# A nanobody against a Bacillota glyoxalase

The most distinctive residue of this site is the glycine that ends the target chain. It has no side chain, so it offers a binder only backbone to lie against or hydrogen bond with. The target is a glyoxalase from Bacillota, possibly a single domain of it, and the surface around that glycine mixes acidic and hydrophobic residues. Every structure and binding outcome described here is computed, not measured.

Target sequence: MYDKLTIKAFLDNQLKLFPEKVAEDEQEAAEFLEDVCATVCKNKKEVMEYLEDAMDISGMSEEEILSSEEVFAIGDGRYLIVEG

Starting nanobody: EVQLVESGGGVVQPGGSLRLSCAASGFTISSAPMYWYRQAAGIERELIASIYRKGNTHYVKSVKGRFTISRDNSENTMYLQMNSLRAEDTGLYYCATALRPPGRPGRDYHWGQGTLVTVSS

Computed backbone of the complex, before any changes:
Amino acid sequence: MYDKLTIKAFLDNQLKLFPEKVAEDEQEAAEFLEDVCATVCKNKKEVMEYLEDAMDISGMSEEEILSSEEVFAIGDGRYLIVEG
Amino acid sequence: EVQLVESGGGVVQPGGSLRLSCAASGFTISSAPMYWYRQAAGIERELIASIYRKGNTHYVKSVKGRFTISRDNSENTMYLQMNSLRAEDTGLYYCATALRPPGRPGRDYHWGQGTLVTVSS
């Protein structure tokens, strides 16, 4: 289950990752995030650790990694990672 | 060169089934998300099913329970099994993927040319 801030971060910014909307409202966004097993990281360090295991980030700076299409800032210091 | 080639489309009666194939070359399908989109005449293209690197899937409500996305990594091929077909499923079906070039944060979308599915009595 994802909290409301996390769901809204994806809903409002999903076009960063997808060429067209995959969710039109919070219910659809929550279902999508659950289906894709999206991960919430509590800080930048957790994002870096997660992505080192999940994708090839060699040669990328921290700023490049955090700006990746898969990384969504929740707004309260946390990050949402969506494999898209 | 990345290529996606769809096949398996055709004419089928309502309630029938079809299996679409998407043969991929130039990349390993298990290393990237894979998608099925469809486009009916006069309507925007819509994502209908997706499969991700770990094998988890997502479906839009209109196809959930009727369509199944899958892949065969040994054949580098993705499939869409379509059951209980309806007239509104008529359209051009595309497979797609999003690939990251080495050393950069963005991804490039690659699309097949589509295979036509017509559901009519």

Numbering runs sequentially along each chain and follows no antibody scheme. In the starting model, the binder's Pro33, Tyr35 and Tyr52 gather around the terminal Gly84. CDR2 meets the target's Asp35, Val36 and Glu83, while CDR3 reaches Leu17, Pro19, Glu69 and Glu70. Each variant is made from the baseline, the best design so far, and compared with it.

## The CDR2 and CDR3 loops

Phenylalanine in place of the binder's His58 makes predicted binding far weaker. The histidine rests against the target's Phe32 and Asp35 and hydrogen bonds to Asp35. Phenylalanine keeps a ring but cannot form that bond, which may be the problem, although the variant yields no reliable pose to inspect.

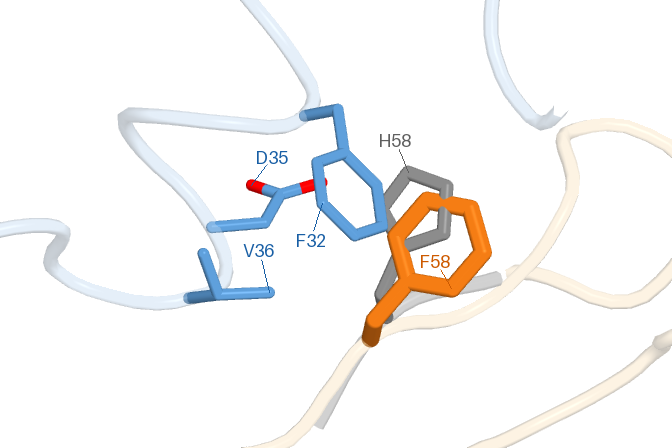
Phenylalanine (orange) in place of the binder's His58 (gray), with the target's Phe32, Asp35 and Val36 in blue. Here and below, any dashes link polar atoms that lie close in one sampled model; a bond that most other predictions lack is treated as absent in the text.

With isoleucine in place of the binder's Thr57, predicted affinity is about the same. Either side chain only grazes the target's Asp35. The binder's Tyr35 loses its hydrogen bond to the target's Gly84 at no evident cost, and the mutation is not kept.

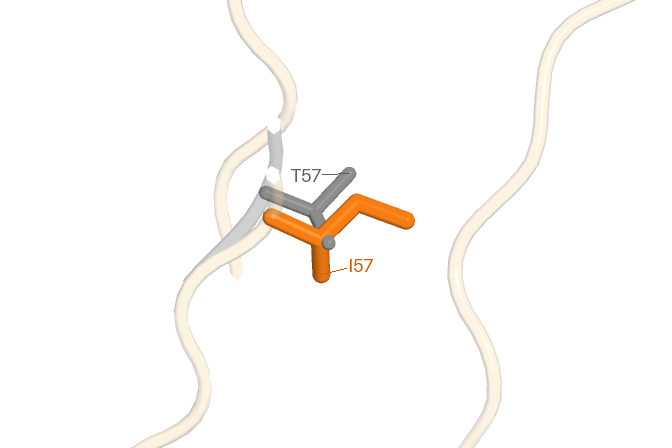
Isoleucine in place of the binder's Thr57, with no target residue near enough to draw.

A variant with serine in place of both Asn56 and Arg107 of the binder scores far below the baseline and cannot be placed on the target with confidence. In the baseline, Asn56 hydrogen bonds to the target backbone at Asp35 and Val36. Arg107 does so at Leu17 and Gly84, and also forms a salt bridge with Glu69. Serine is probably too short for these roles, but the loss cannot be divided between the mutations.

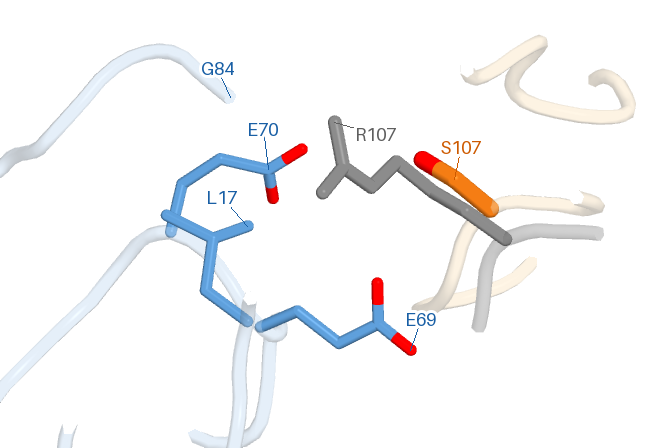
Serine in place of the binder's Arg107, with the target's Leu17, Glu69, Glu70 and Gly84.

Threonine in place of the binder's Gly106 increases predicted affinity and enters the baseline. Glycine hardly reaches the target's Glu69, whereas threonine packs against it, and the binder's neighboring Pro105 gains a backbone-to-backbone hydrogen bond with the same glutamate. A branched side chain may both add contact surface and steady this stretch of CDR3.

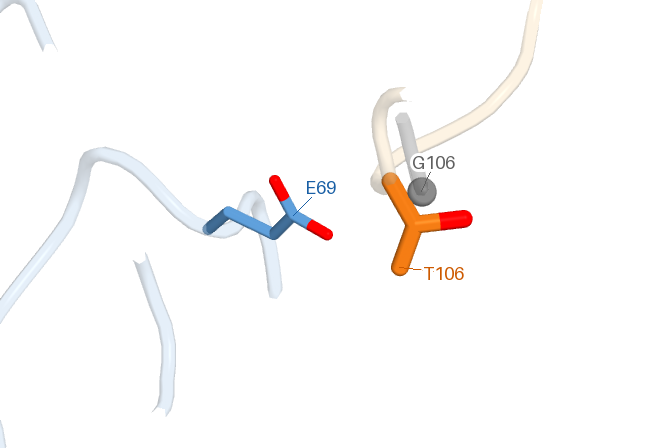
Threonine in place of the binder's Gly106, beside the target's Glu69.

Serine in place of the binder's Arg104 scores level with the baseline and is set aside. Both residues merely brush the target's Met60, so this charge appears to contribute little. Elsewhere, the framework's Leu47 comes away from the target's Val22.

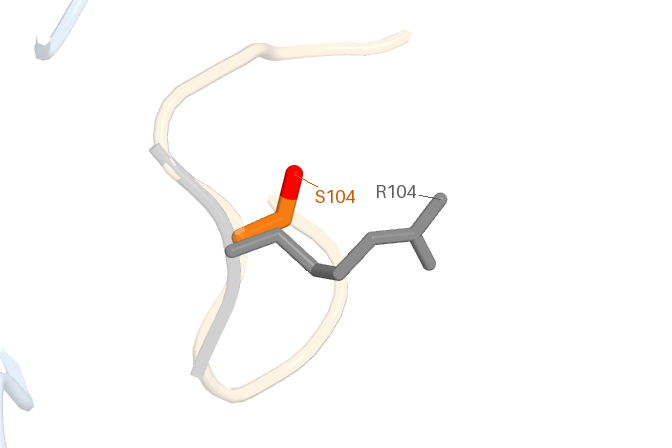
Serine in place of the binder's Arg104, with no target residue within drawing range.

## Around the target's C terminus

Serine in place of Tyr35, in the binder's CDR1, leaves predicted binding essentially unchanged, and the baseline stands. The tyrosine lies against the target's Phe18 and Gly84 and hydrogen bonds to the Gly84 backbone. Serine makes no lasting contact, while the binder's Pro33 gains packing with the target's Glu83. Despite its contacts, this ring seems dispensable.

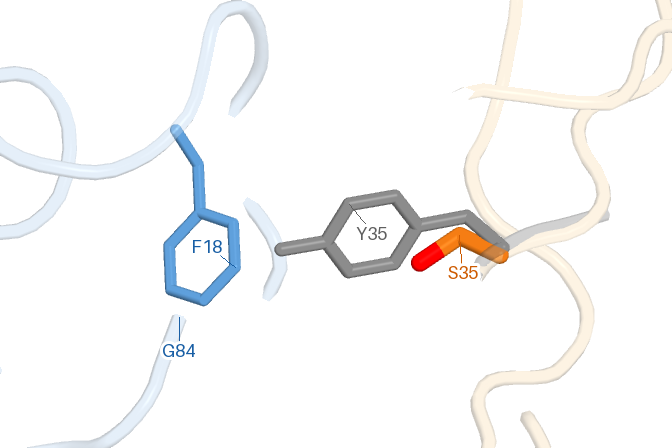
Serine in place of the binder's Tyr35, with the target's Phe18 and Gly84.

Isoleucine in place of Tyr52, in CDR2, is computed to be neutral and is not adopted. It preserves packing with the target's Val36 and Glu83 but gives up Gly84, suggesting that an aliphatic side chain can do the necessary work. A salt bridge that the binder's Arg107 makes with the target's Glu70 in this baseline also disappears.

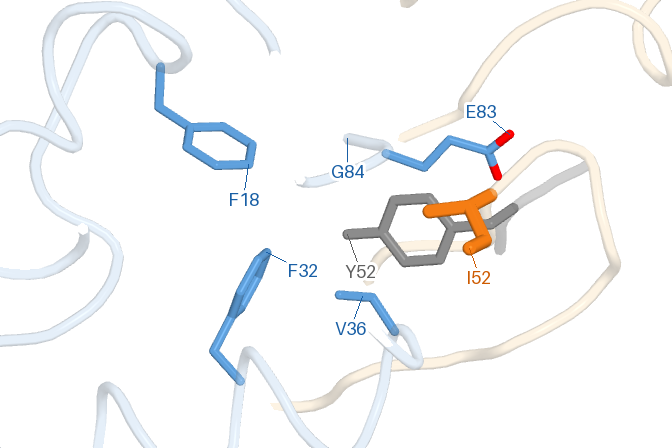
Isoleucine in place of the binder's Tyr52, among the target's Phe18, Phe32, Val36, Glu83 and Gly84.

With tyrosine in place of the binder's Arg53, predicted affinity decreases. A salt bridge to the target's Glu83 gives way to simple packing against that residue. The bulky ring may fit too poorly here to make up for what the arginine provides.

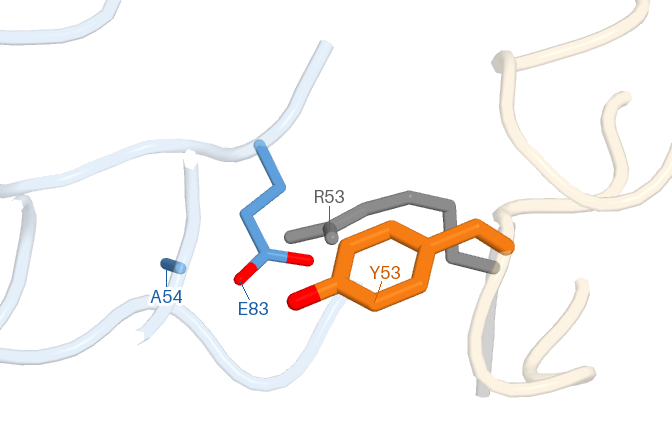
Tyrosine in place of the binder's Arg53, with the target's Ala54 and Glu83.

## The Leu17 to Pro19 stretch of the target and its surroundings

Glutamine in place of the binder's Arg107 is computed to be unfavorable. Arginine packs against the target's Leu17, hydrogen bonds to its backbone, and forms salt bridges with Glu69 and Glu70. Glutamine keeps the backbone hydrogen bond to Glu69 and finds others to Glu70 and Gly84, but both it and the binder's Tyr109 lack a bond to Leu17. Neutral hydrogen bonds apparently do not replace a long, positive side chain beside this acidic loop.

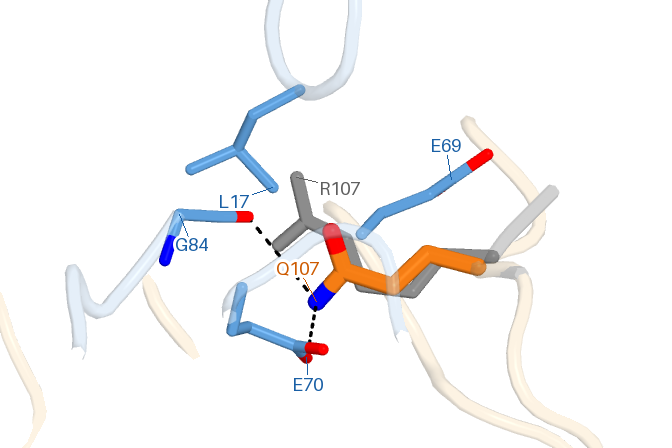
Glutamine in place of the binder's Arg107, with the target's Leu17, Glu69, Glu70 and Gly84.

When the binder carries glycine in place of Asn56 and aspartate in place of Tyr109, predicted binding is weaker. Glycine loses the hydrogen bonds to the target's Asp35 and Val36, and aspartate loses the tyrosine's bond to Leu17 and its packing with Pro19. The pose shifts, shedding contacts with the target's Phe18, Val22 and Met55 while gaining one with Ala54. Either mutation could be responsible.

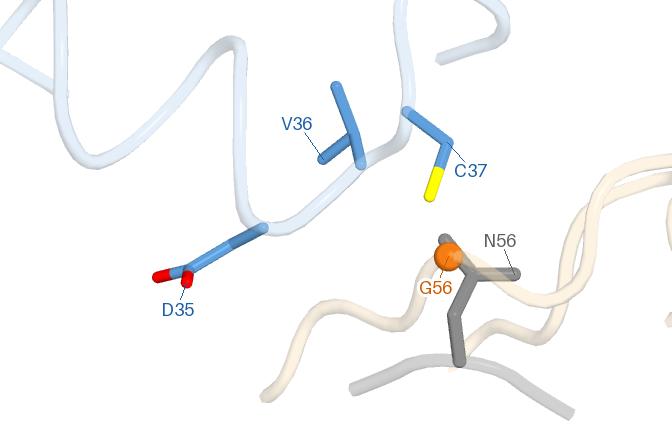
Glycine in place of the binder's Asn56, with the target's Asp35, Val36 and Cys37.

Tryptophan in place of the binder's Tyr109 scores above the baseline and is carried forward with Thr106. The hydrogen bond to the target's Leu17 goes, but the larger ring covers Phe18 as well as Pro19. The wider hydrophobic contact plausibly outweighs that bond, and the gain comes even though the binder's Arg107 loses its salt bridge to the target's Glu70.

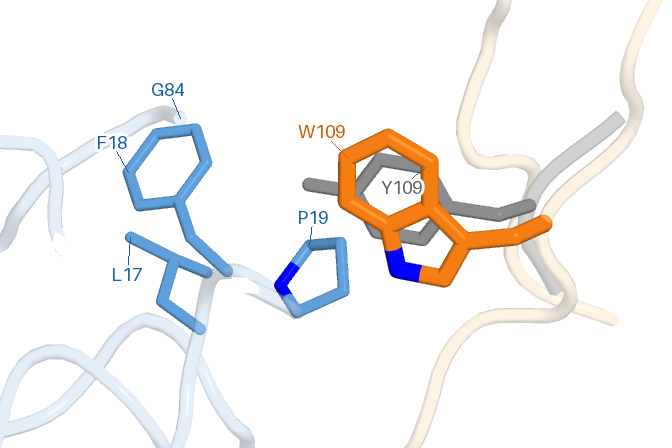
Tryptophan in place of the binder's Tyr109, with the target's Leu17, Phe18, Pro19 and Gly84.

Arginine in place of the binder's Tyr52, together with glutamate in place of Arg107, sharply decreases predicted affinity. No trustworthy pose emerges. The glutamate would put a negative charge where arginine pairs with the target's Glu69, and the new arginine would put a charge where tyrosine covers Val36. Repulsion at position 107 is a reasonable inference, but this variant does not isolate it.

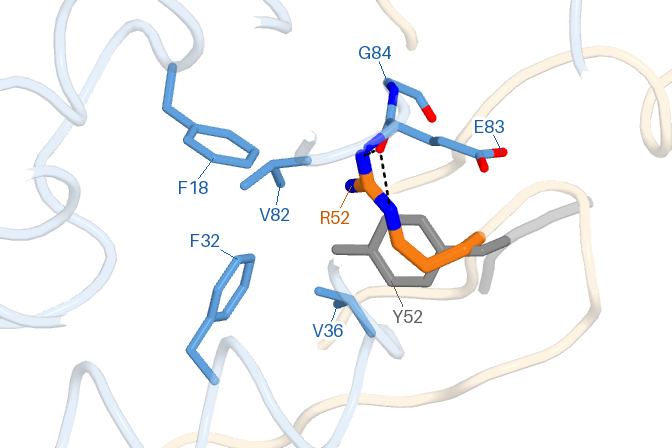
Arginine in place of the binder's Tyr52, among the target's Phe18, Phe32, Val36, Val82, Glu83 and Gly84.

## The rim near the target's Met55 and Met60

Glycine in place of the binder's Ala32 and serine in place of Arg104 together leave predicted affinity where it is, and neither is kept. Position 32 makes no consistent contact with either residue, and position 104 still only skims the target's Met60. New packing between the binder's Asn56 and the target's Cys37 brings no clear benefit.

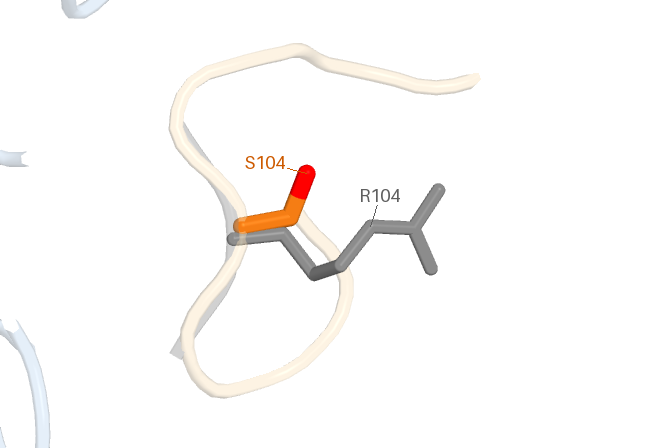
Serine in place of the binder's Arg104, with no target residue close enough to show.

With valine in place of Gly103 and serine in place of Trp109, both in CDR3, predicted binding is far weaker. The nanobody adopts a different pose. Where glycine only grazes the target's Met60, valine packs against Leu51, Ala54 and Met55 and makes a backbone hydrogen bond to Glu70, while serine abandons Phe18 and Pro19. Losing the aromatic anchor may let the binder move, though the valine could also contribute.

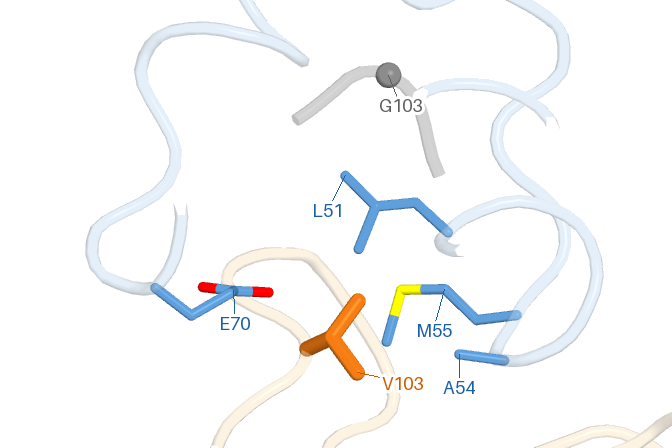
Valine in place of the binder's Gly103, with the old binder laid onto the new pose and the target's Leu51, Ala54, Met55 and Glu70 drawn.

Phenylalanine in place of the binder's Arg100, paired with valine in place of Gly103, scores below the baseline. Arginine lies along the target's Met55 and forms a salt bridge with Glu70, whereas phenylalanine only packs against Glu70. Valine stays at the fringe near the target's Ser58, Gly59 and Met60, and the binder's Pro105 gains contact with Ser68. The lost charge pair is a likely cause, although neither mutation is tested alone.

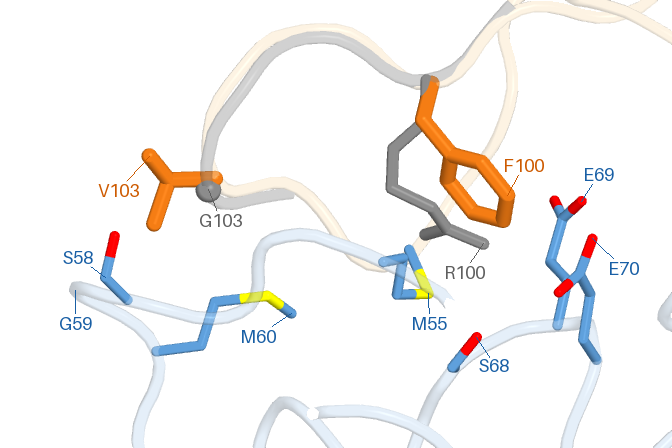
Phenylalanine and valine in place of the binder's Arg100 and Gly103, with target residues including Met55, Met60, Ser68 and Glu70.

## CDR1 and the neighboring loops

Combining glycine in place of the binder's Ala32 with isoleucine in place of Thr57 is computed to be neutral, so the baseline stays. Position 32 still has no steady partner, and position 57 remains at the margin of the target's Asp35. The binder's Asn56 trades its hydrogen bond to Asp35 for packing with the target's Val36.

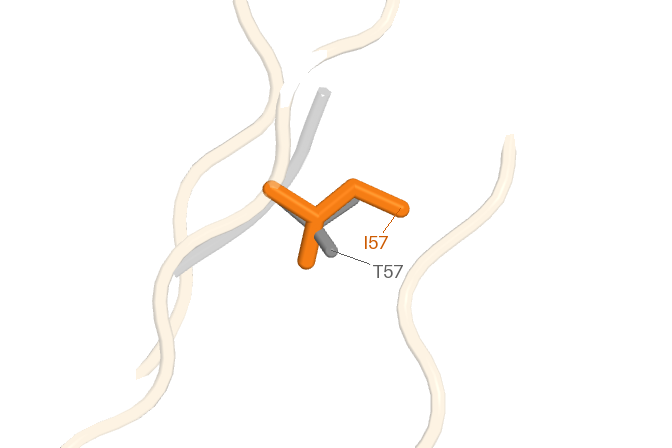
Isoleucine in place of the binder's Thr57, with no target residue near enough to appear.

Phenylalanine in place of the binder's Tyr35 scores about even with the baseline and is not retained. The ring still meets the target's Phe18 but neither packs against Gly84 nor hydrogen bonds to it. As with serine here, that bond appears to matter little.

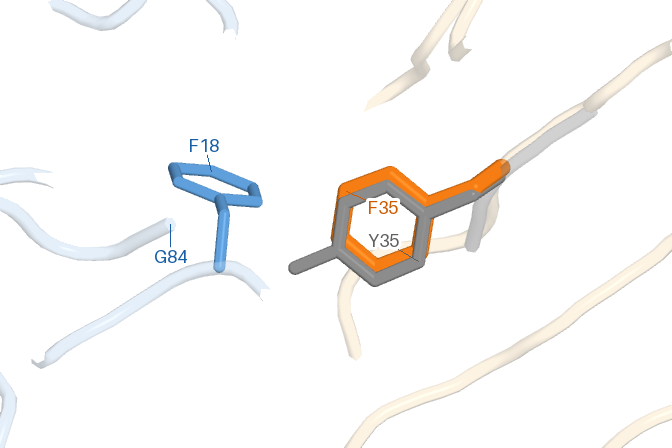
Phenylalanine in place of the binder's Tyr35, with the target's Phe18 and Gly84.

Serine in place of the binder's Arg104, now alone on the baseline containing Trp109, makes no appreciable difference to predicted binding. The glancing contact with the target's Met60 persists, and the baseline keeps its arginine.

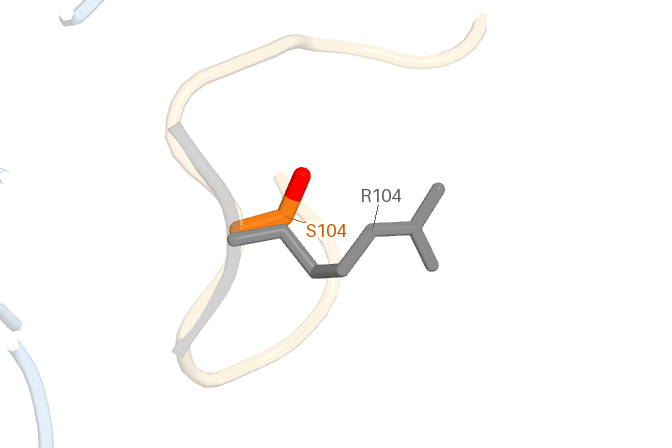
Serine in place of the binder's Arg104, with no target residue in drawing range.

With asparagine in place of the binder's Tyr35 and isoleucine in place of Arg53, predicted binding is stronger, and both mutations join the baseline. Asparagine leaves the target's Phe18 and scarcely reaches Gly84. Isoleucine gives up a hydrogen bond to the target's Ala54 and the salt bridge to Glu83, instead packing against Glu83 and bonding to it through its own backbone.

The binder's Pro33, Glu44 and Asn56 gain packing with the target's Glu83, Glu20 and Cys37, respectively, while its Tyr52 and Arg107 lose packing with Gly84 and Glu69. The smaller side chains may let the loops settle around Glu83, but the credit belongs to the pair.

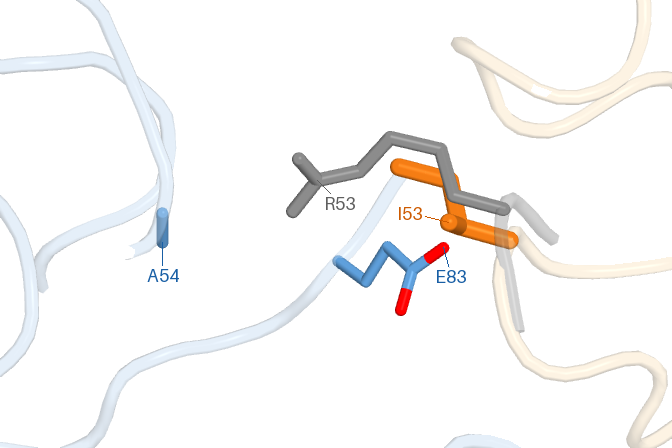
Isoleucine in place of the binder's Arg53, with the target's Ala54 and Glu83.

## The whole interface

The best design overall carries Asn35, Ile53, Thr106 and Trp109. It scores far above the starting nanobody, and its interface is predicted with confidence.

Final nanobody: EVQLVESGGGVVQPGGSLRLSCAASGFTISSAPMNWYRQAAGIERELIASIYIKGNTHYVKSVKGRFTISRDNSENTMYLQMNSLRAEDTGLYYCATALRPPGRPTRDWHWGQGTLVTVSS

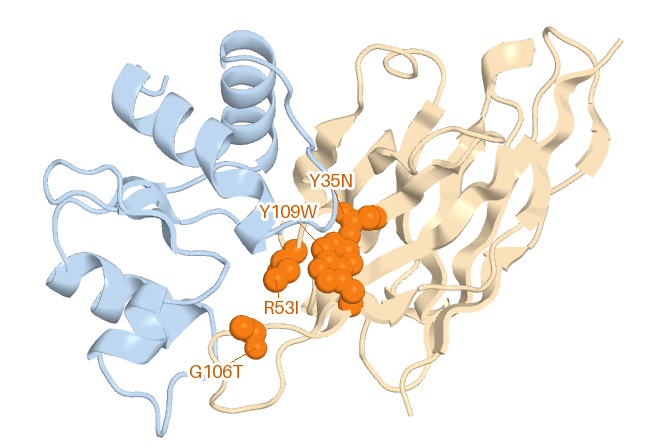
The final complex, with the target in pale blue, the binder in pale orange and the side chains that differ from the start as orange spheres.

In CDR3, the predictions favor a large aromatic residue at 109 over the target's Phe18 and Pro19, threonine at 106 against Glu69, and arginine at 107 spanning Glu69 and Leu17. Arginine at 100, paired with the target's Glu70, also appears useful, though it is changed only alongside another mutation.

In CDR2, they favor histidine at 58 beside the target's Phe32 and Asp35, and tyrosine or isoleucine at 52 against Val36 and Glu83. Asparagine at 56 probably helps by bonding to the target backbone. Isoleucine at 53 is favored together with asparagine at 35, while binder positions 32, 35, 57 and 104 tolerate the replacements tried.

The predictions argue against phenylalanine at 58, tyrosine at 53 and loss of the positive charge at 107. On the evidence of paired mutations, they also disfavor a small or acidic residue at 109 and phenylalanine at 100.